User: The target is a colicin D immunity protein domain-containing protein from Streptobacillus, possibly a single domain of it: MELLKEMYENTYEYPKYCTDYVKRELIRLIEFFESGETRKSYIEEYIEEMIFELNDIQEIFWNGESDIDDFASKCIVNEITKIITKYRDDIDVDKVLINRKW

The starting binder is a nanobody, numbered sequentially along its chain: QVQLVESGGGLVQAGGTLKLSCAASGSNFSKLVVAWYRQAPGKQRELVASISPGGREDYADSVKGRFTISKDNAENTLYLRMNSLKPEDTAVYYCKALRVVDEEIPKYWGQGTQVTVSS

The two are predicted to dock like this:
């Protein structure tokens, strides 16, 4: 699976190591779904905790003279949405992303 | 293990100035992503300011133009100069560090320093 292609193609705006932190969170989300958890509330909690981790990752982008700006935010939300909807049709993506600071 | 120690807090009248310091030890300061946070009673901890190696400063809207973040790599110290202090700035101020490693983002907090702004 080719995650965050548009960000990886733009290393001037997004240092590779910063995008790698985001990719790692997306891989962990996929692995979480593959682990077999079926309870909706536990899945929602996992995703909400991942969003808090991504908020910390935004600080890493700042440290690298970058940001999770509108373009990067769209890329990340699109990837999260694709992953969630691949495994579940009953999760409100907007709800689970409500705490993001990007 | 990274240790962060804040200092410089205290009681000050509205309109006053304070300078906070955060001394870091236990790791190379250049490998730390550092910021100031604060928490008022009954409120969530919030970002106040951050600074990048290249000098990019990010501030909460509530403190823009009044607070200045800076750092001294030789002294492993992060600073926050607070001007034009208001009673709503009353909070415990914390230094936060993230250590950048391959697989994890270890997070460290100082014990905090109390800032009290009287009217």
């Amino acid at each position: 699976m080719e995650l965050l292609k548009e960000m990886y193609e733009n290393t001037y705006e997004y240092p590779k190591y910063c995008t790698d932190y985001v990719k790692r969170e997306l891989i962990r989300l996929i692995e979480f779904f593959e682990s077999g958890e079926t309870r909706k509330s536990y899945i929602e909690e996992y995703i909400e905790e991942m969003i808090f981790e991504l908020n910390d990752i935004q600080e890493i982008f700042w440290n690298g003279e970058s940001d999770i700006d509108d373009f990067a935010s769209k890329c990340i939300v699109n990837e999260i949405t694709k992953i969630i909807t691949k495994y579940r049709d009953d999760i409100d993506v907007d709800k689970v992303l409500i705490n993001r600071k990007w | 293990q990274v240790q962060l120690v804040e200092s410089g807090g205290g009681l000050v009248q509205a309109g006053g100035t304070l300078k906070l310091s955060c001394a870091a030890s236990g790791s190379n300061f250049s490998k730390l992503v550092v910021a100031w946070y604060r928490q008022a009673p009954g409120k969530q901890r919030e970002l106040v300011a951050s600074i990048s190696p290249g000098g990019r400063e990010d501030y909460a809207d509530s403190v823009k133009g009044r607070f200045t973040i800076s750092k001294d790599n030789a002294e492993n110290t992060l600073y926050l100069r607070m001007n034009s202090l208001k009673p709503e700035d009353t909070a415990v101020y914390y230094c936060k560090a993230l250590r950048v490693v391959d697989e994890e983002i270890p997070k460290y907090w100082g014990q905090g320093t109390q800032v009290t702004v009287s009217s």

Where does it sit?

Reply: It lies against a largely helical surface of the target, with acidic Glu53, Asp56 and Glu59, nonpolar or aromatic Tyr21, Ile57, Ile60 and Trp62, and Glu65 in an adjoining loop. All structures and binding changes here are computed by a model, not measured. Each candidate is compared with the working design, the best so far.

User: Does the I105W version improve binding to the target?

Reply: No, predicted binding declines. The binder's Ile105, in CDR3, rests against the target's Tyr21, Ile57 and Ile60. With tryptophan the model finds no reliable arrangement of the complex, so there are no new contacts to explain the decline.

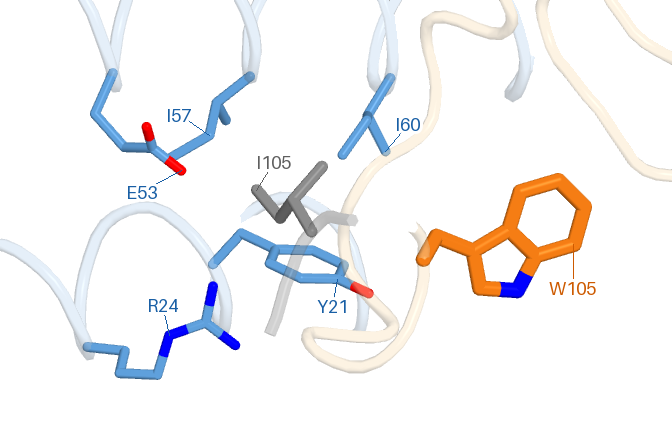
I105W is laid onto the earlier pose near target Tyr21, Ile57 and Ile60, with the old side chain gray, the new one orange and target residues blue. These views use one predicted model apiece and draw its polar contacts as dashes; the text goes by what most predictions agree on, which may be fewer bonds.

User: Determine whether binding rises after L32N.

Reply: No, it falls in the prediction. Leu32 in the binder's CDR1 only grazes the target's Asn63, yet asparagine leaves the pose uncertain. So marginal a contact explains little; the leucine may help shape its own loop.

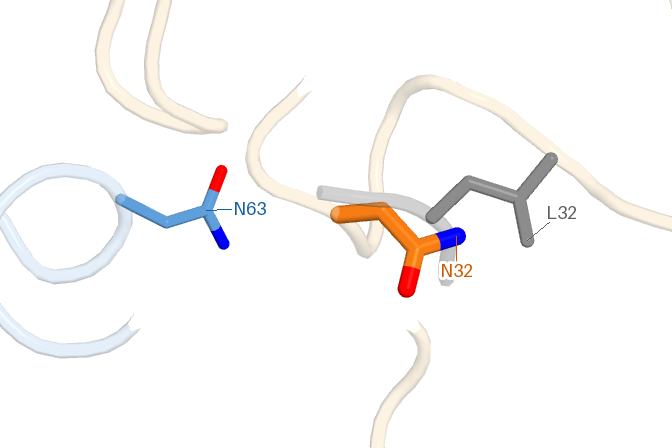
L32N is overlaid on the earlier pose beside target Asn63.

User: How does the L98N variant compare in affinity?

Reply: It is predicted to fall short of the working design. Leu98 in CDR3 leans on the target's Asp56, and the asparagine candidate has no dependable pose. A shorter, polar side chain probably fills this space less well.

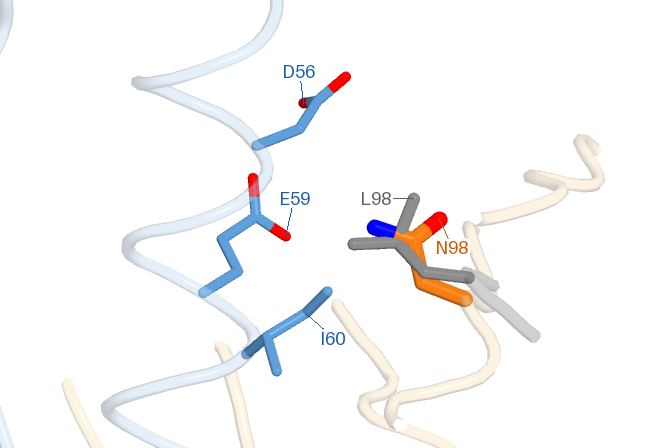
L98N is overlaid on the earlier pose near target Asp56, Glu59 and Ile60.

User: Is binding improved with V33Y?

Reply: No, computed binding declines. Val33 in CDR1 sits against the target's Glu59 and Asn63. The model cannot place the tyrosine candidate with confidence, perhaps because a large ring crowds a spot that suits compact valine.

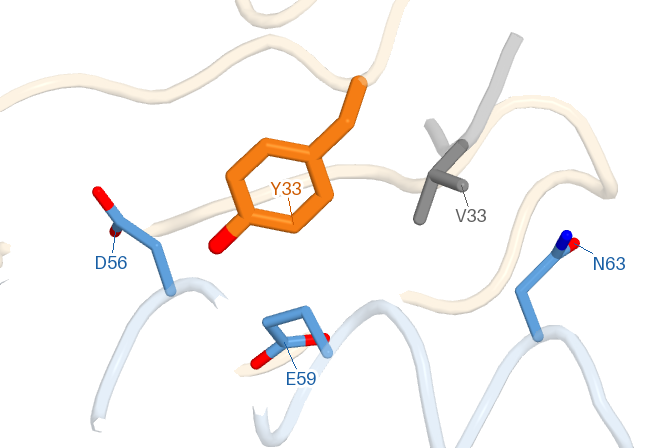
V33Y is shown with target Asp56, Glu59 and Asn63.

User: Does binding rise after D58H?

Reply: Yes, predicted binding rises, and this becomes the working design. Both the old and new side chains at this CDR2 position touch the target's Trp62. Histidine plausibly offers the indole a better partner while removing a negative charge near an acidic surface. The gain comes although the binder's Arg56 loses its salt bridge to target Asp67 and its hydrogen bond to the backbone of target Ser66.

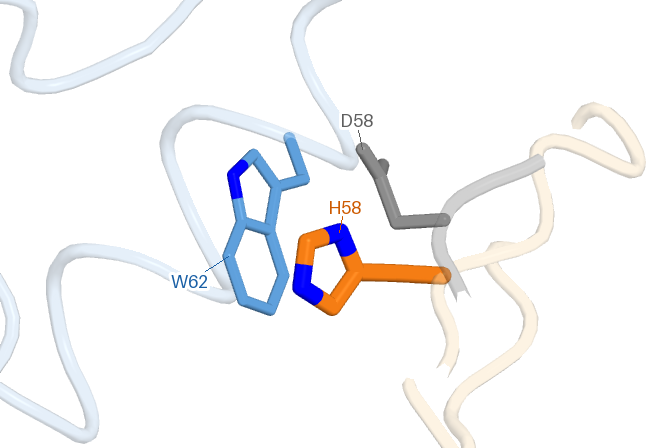
D58H is shown beside target Trp62.

User: With His58 in place, how does I105W compare?

Reply: It falls short in predicted affinity, so Ile105 stays. Isoleucine still meets the target's Tyr21, Ile57 and Ile60, while tryptophan again yields no trustworthy pose from which to read a cause.

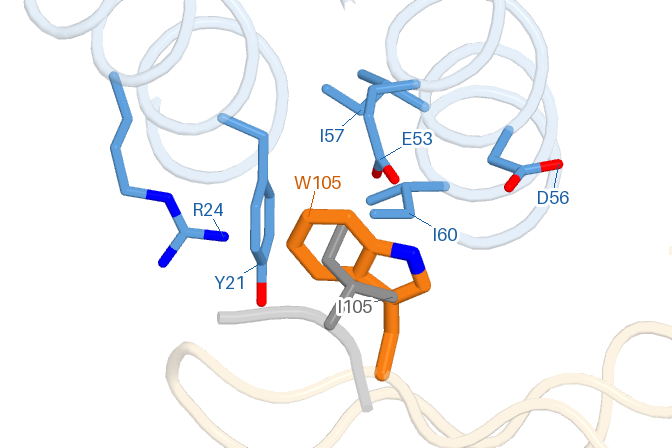
I105W is shown among target residues including Tyr21, Ile57 and Ile60.

User: Does R56A improve binding?

Reply: No, modelled binding is on a par, and the edit is not kept. The binder's Arg56, in CDR2, now only brushes the target's Trp62 and Glu65. Alanine makes no lasting contact, and the binder's Ser52 slips off target Asn63. The arginine appears to contribute little here.

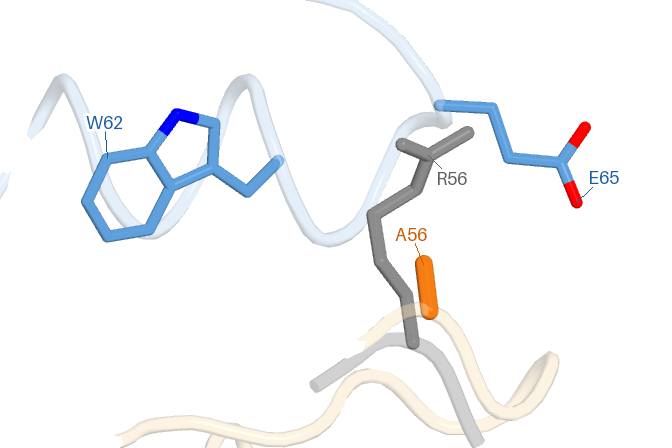
R56A is shown near target Trp62 and Glu65.

User: Determine whether binding rises after I105V.

Reply: No, it is predicted to fall. Valine keeps the target's Tyr21 and Ile60 but no longer reaches Ile57, and the binder's Ser52 loses contact with target Asn63. Removing a carbon likely leaves this nonpolar patch less well covered.

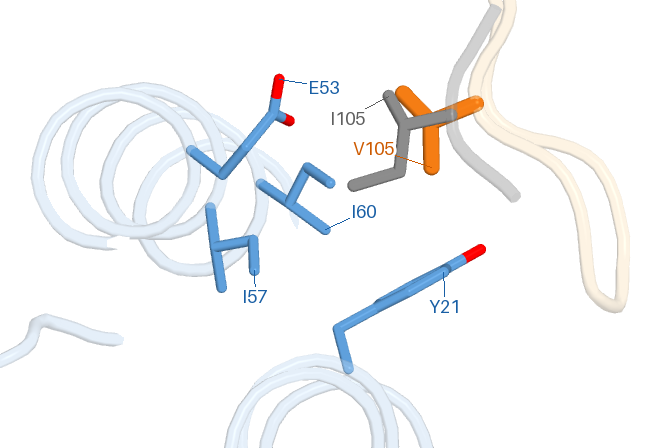
I105V is shown with target Tyr21, Glu53, Ile57 and Ile60.

User: How does the K107G variant compare?

Reply: Its predicted affinity falls far short. Lys107 in CDR3 forms salt bridges with the target's Glu53 and Asp56 and also lies against Asp56. Glycine gives no reliable pose. Losing the positive charge is the likely cause, though added backbone flexibility could contribute.

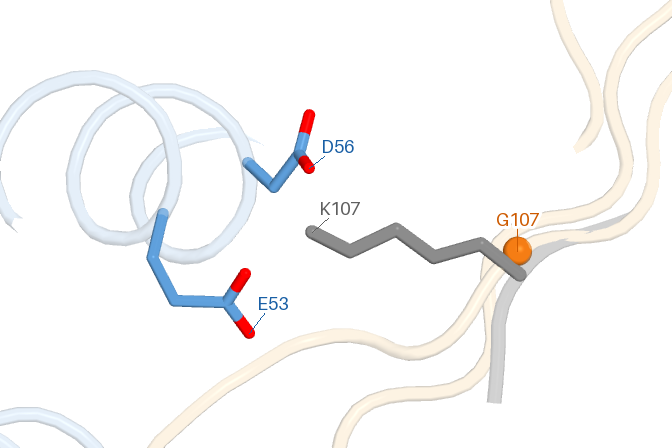
K107G is overlaid on the earlier pose beside target Glu53 and Asp56.

User: Does the V100L version bind better?

Reply: Yes, predicted binding improves, and Leu100 joins the working design. Valine at this CDR3 position touches the target's Tyr21, whereas leucine reaches Ile60. The longer side chain probably buries that nonpolar surface more effectively.

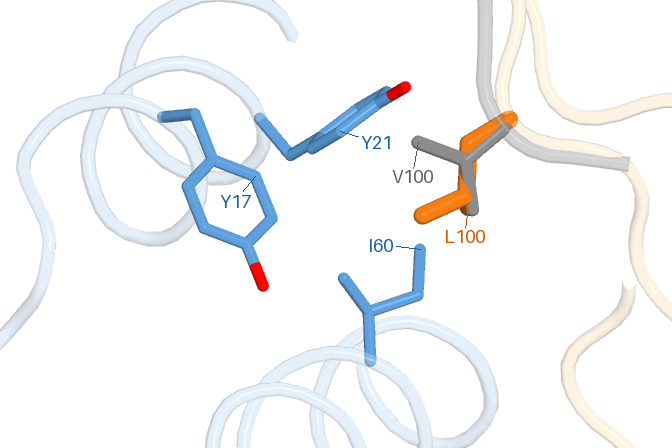
V100L is shown with target Tyr17, Tyr21 and Ile60.

User: Does binding rise after K96S?

Reply: No, it falls steeply in the model. Lys96, at the start of CDR3, pairs with the target's Asp56 and Glu59. Serine is too short and lacks the charge to replace those salt bridges, and the pose becomes uncertain. As with the binder's Lys107, this suggests the acidic patch needs a positive partner.

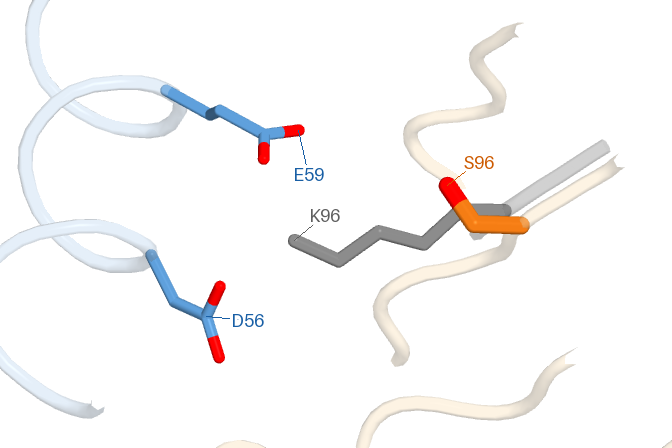
K96S is shown with target Asp56 and Glu59.

User: Where does L98I stand against the working design?

Reply: It is predicted to outperform it and is carried forward. Leucine touches the target's Asp56; isoleucine keeps that contact and adds Ile60. Unlike the asparagine tried here, it stays nonpolar, and its branching nearer the backbone seems to fit the surface better.

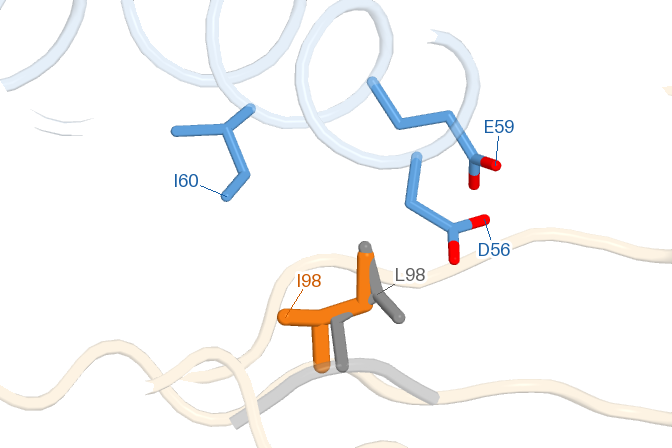
L98I is shown with target Asp56, Glu59 and Ile60.

User: Is binding improved by E103P?

Reply: No, computed binding is about level, so Glu103 stays in CDR3. Its backbone hydrogen bonds to the target's Arg24 and Arg28 give way to proline resting on Arg24, and the binder's Asp102 gains a salt bridge to that arginine. Meanwhile, binder Val101 loses its backbone hydrogen bond to target Tyr21, and binder Arg56 loses contacts it has by now formed with target Glu65. Gains and losses appear to cancel.

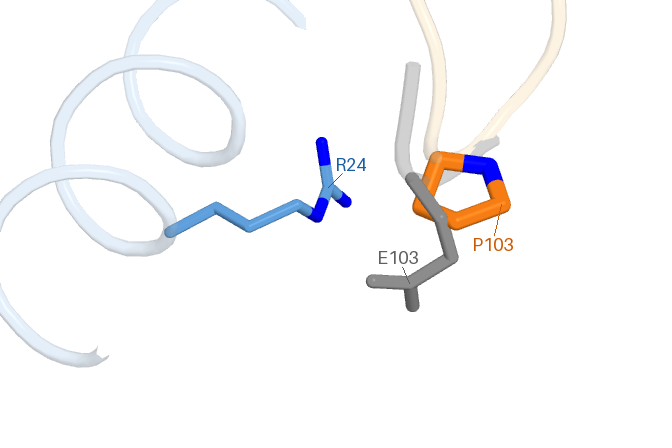
E103P is shown beside target Arg24.

User: Determine whether binding rises after L100Q.

Reply: No, predicted binding falls. The binder's Leu100 now spans the target's Tyr21 and Ile60, while glutamine keeps only Ile60. Binder Val101 also loses its backbone hydrogen bond to Tyr21, although binder Ile98 picks up target Glu59. A polar amide seems a poorer match for this patch.

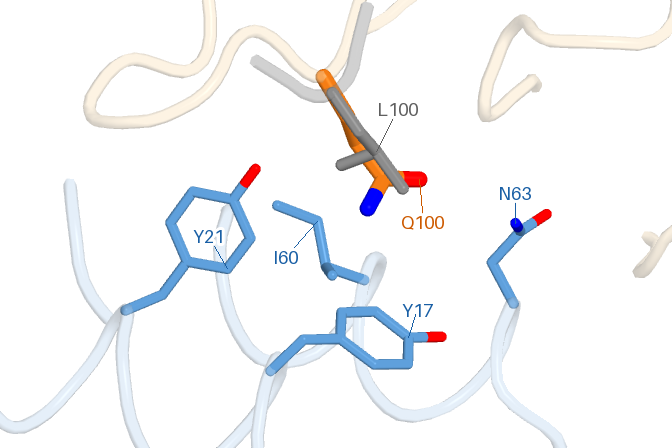
L100Q is shown with target Tyr17, Tyr21, Ile60 and Asn63.

User: How does the S52Q variant compare?

Reply: It falls far short in the prediction. Ser52 in CDR2 touches the target's Asn63 and hydrogen-bonds to Glu65. Glutamine instead meets Trp62 and bonds to the Asn63 backbone. The binder's Gly54 and Arg56 lose their hydrogen bonds to Glu65, and Arg56 its salt bridge too, suggesting that the longer side chain disrupts how the whole loop sits.

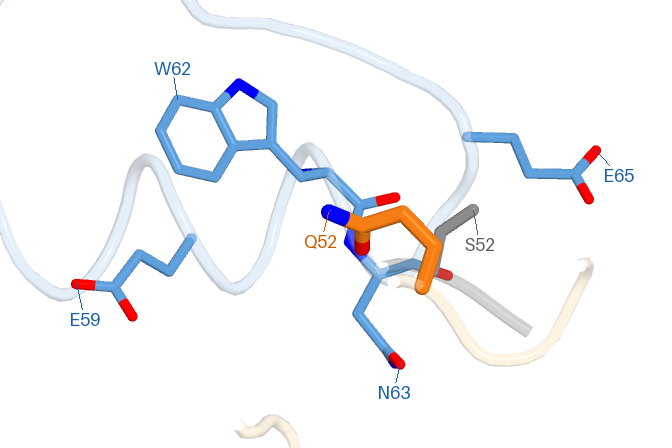
S52Q is shown with target Glu59, Trp62, Asn63 and Glu65.

User: Does G54I improve binding?

Reply: No, predicted binding is on a par, and Gly54 stays in CDR2. Its backbone hydrogen bond to the target's Glu65 is traded for isoleucine lying against that residue, while the binder's Arg56 loses its hold on Glu65. The new packing may make up for those losses.

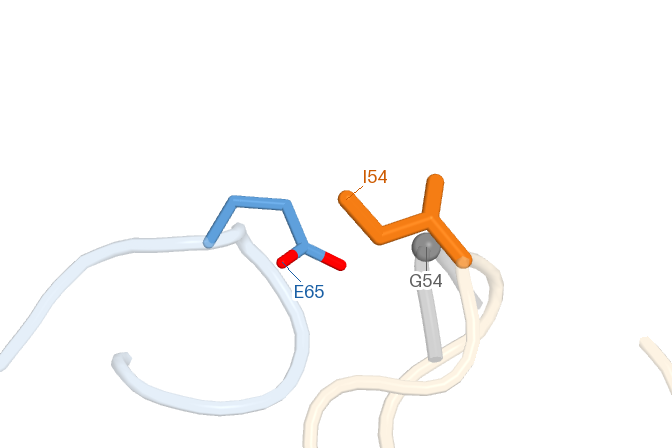
G54I is shown beside target Glu65.

User: Does binding rise after L100W?

Reply: No, it is expected to fall sharply. Leucine fits against the target's Tyr21 and Ile60, but tryptophan leaves no convincing pose. Taken with valine and glutamine, this suggests that the binder's position 100 suits a medium-sized nonpolar side chain.

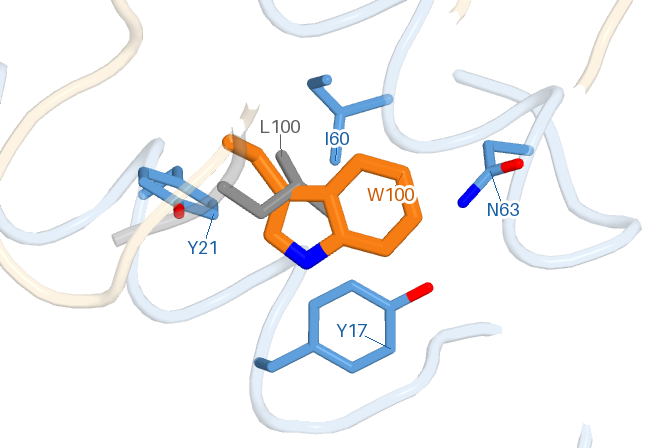
L100W is shown with target Tyr17, Tyr21, Ile60 and Asn63.

User: How does S52H compare in affinity?

Reply: Its modelled affinity is far lower. Histidine touches the target's Trp62, Asn63 and Glu65 but lacks serine's hydrogen bond to Glu65, and the binder's Gly54 and Arg56 lose theirs too. As with glutamine, extra bulk seems to cost the loop its polar contacts.

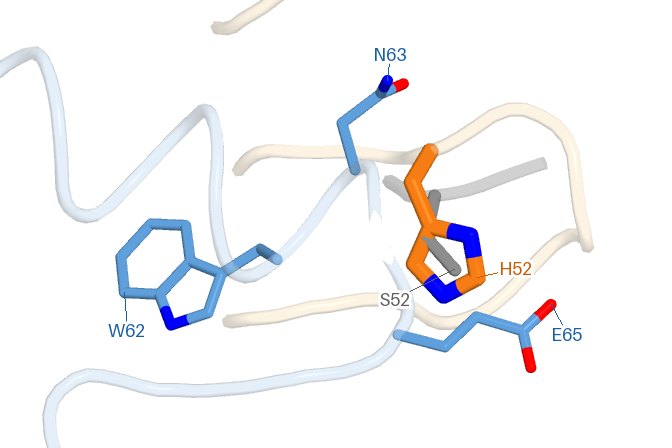
S52H is shown with target Trp62, Asn63 and Glu65.

User: On the present working design, does I105W improve binding?

Reply: Yes, predicted binding improves, and the edit is kept. Ile105 here touches the target's Tyr21, Glu53, Ile57 and Ile60; tryptophan covers these and Asp56 too. The backbone hydrogen bond to Tyr21 passes from binder Val101 to Asp102. Binder Glu103 loses its bond to target Arg28, and binder Lys107 stops packing on Asp56 but keeps its salt bridges.

Since this edit last fell short, the design has gained Leu100 and Ile98. They may position CDR3 to accommodate the ring, but no candidate separates their roles.

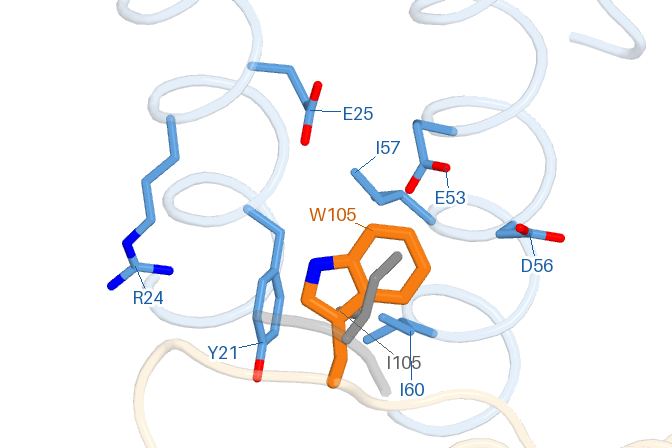
I105W is shown among target residues including Tyr21, Glu53, Asp56, Ile57 and Ile60.

User: Which design is best overall?

Reply: It is D58H+L98I+V100L+I105W, predicted to bind far better than the start, with a confidently modelled interface: QVQLVESGGGLVQAGGTLKLSCAASGSNFSKLVVAWYRQAPGKQRELVASISPGGREHYADSVKGRFTISKDNAENTLYLRMNSLKPEDTAVYYCKAIRLVDEEWPKYWGQGTQVTVSS

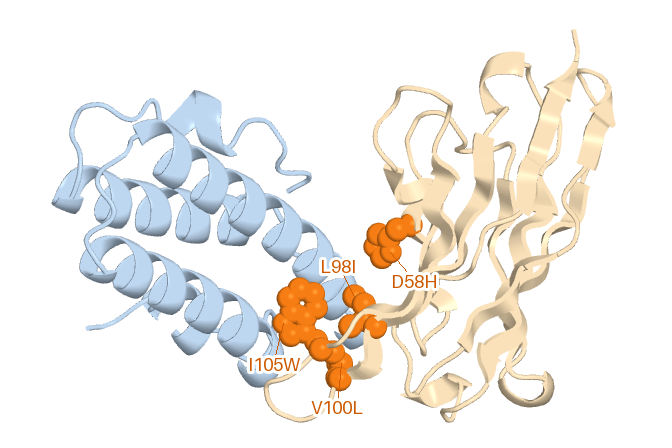
The final complex has the target in pale blue, the binder in pale orange and the changed side chains as orange spheres.

User: What does this target want from a binder?

Reply: The predictions favor positive charge at binder positions 96 and 107, where lysines pair with the target's Glu53, Asp56 and Glu59. Beside them, they favor nonpolar cover for the target's Tyr21, Ile57 and Ile60, supplied by binder Ile98, Leu100 and Trp105. That tryptophan helps only in the design already carrying the other two.

In CDR2, they favor small Ser52 hydrogen-bonding to the target's Glu65, and His58 against the target's Trp62. Binder positions 54, 56 and 103 tolerate the edits tried, without gaining from them.

They disfavor removing either lysine, placing polar amides at binder positions 32, 98 or 100, shrinking 105 to valine, enlarging 52, or putting large rings at 33 or 100.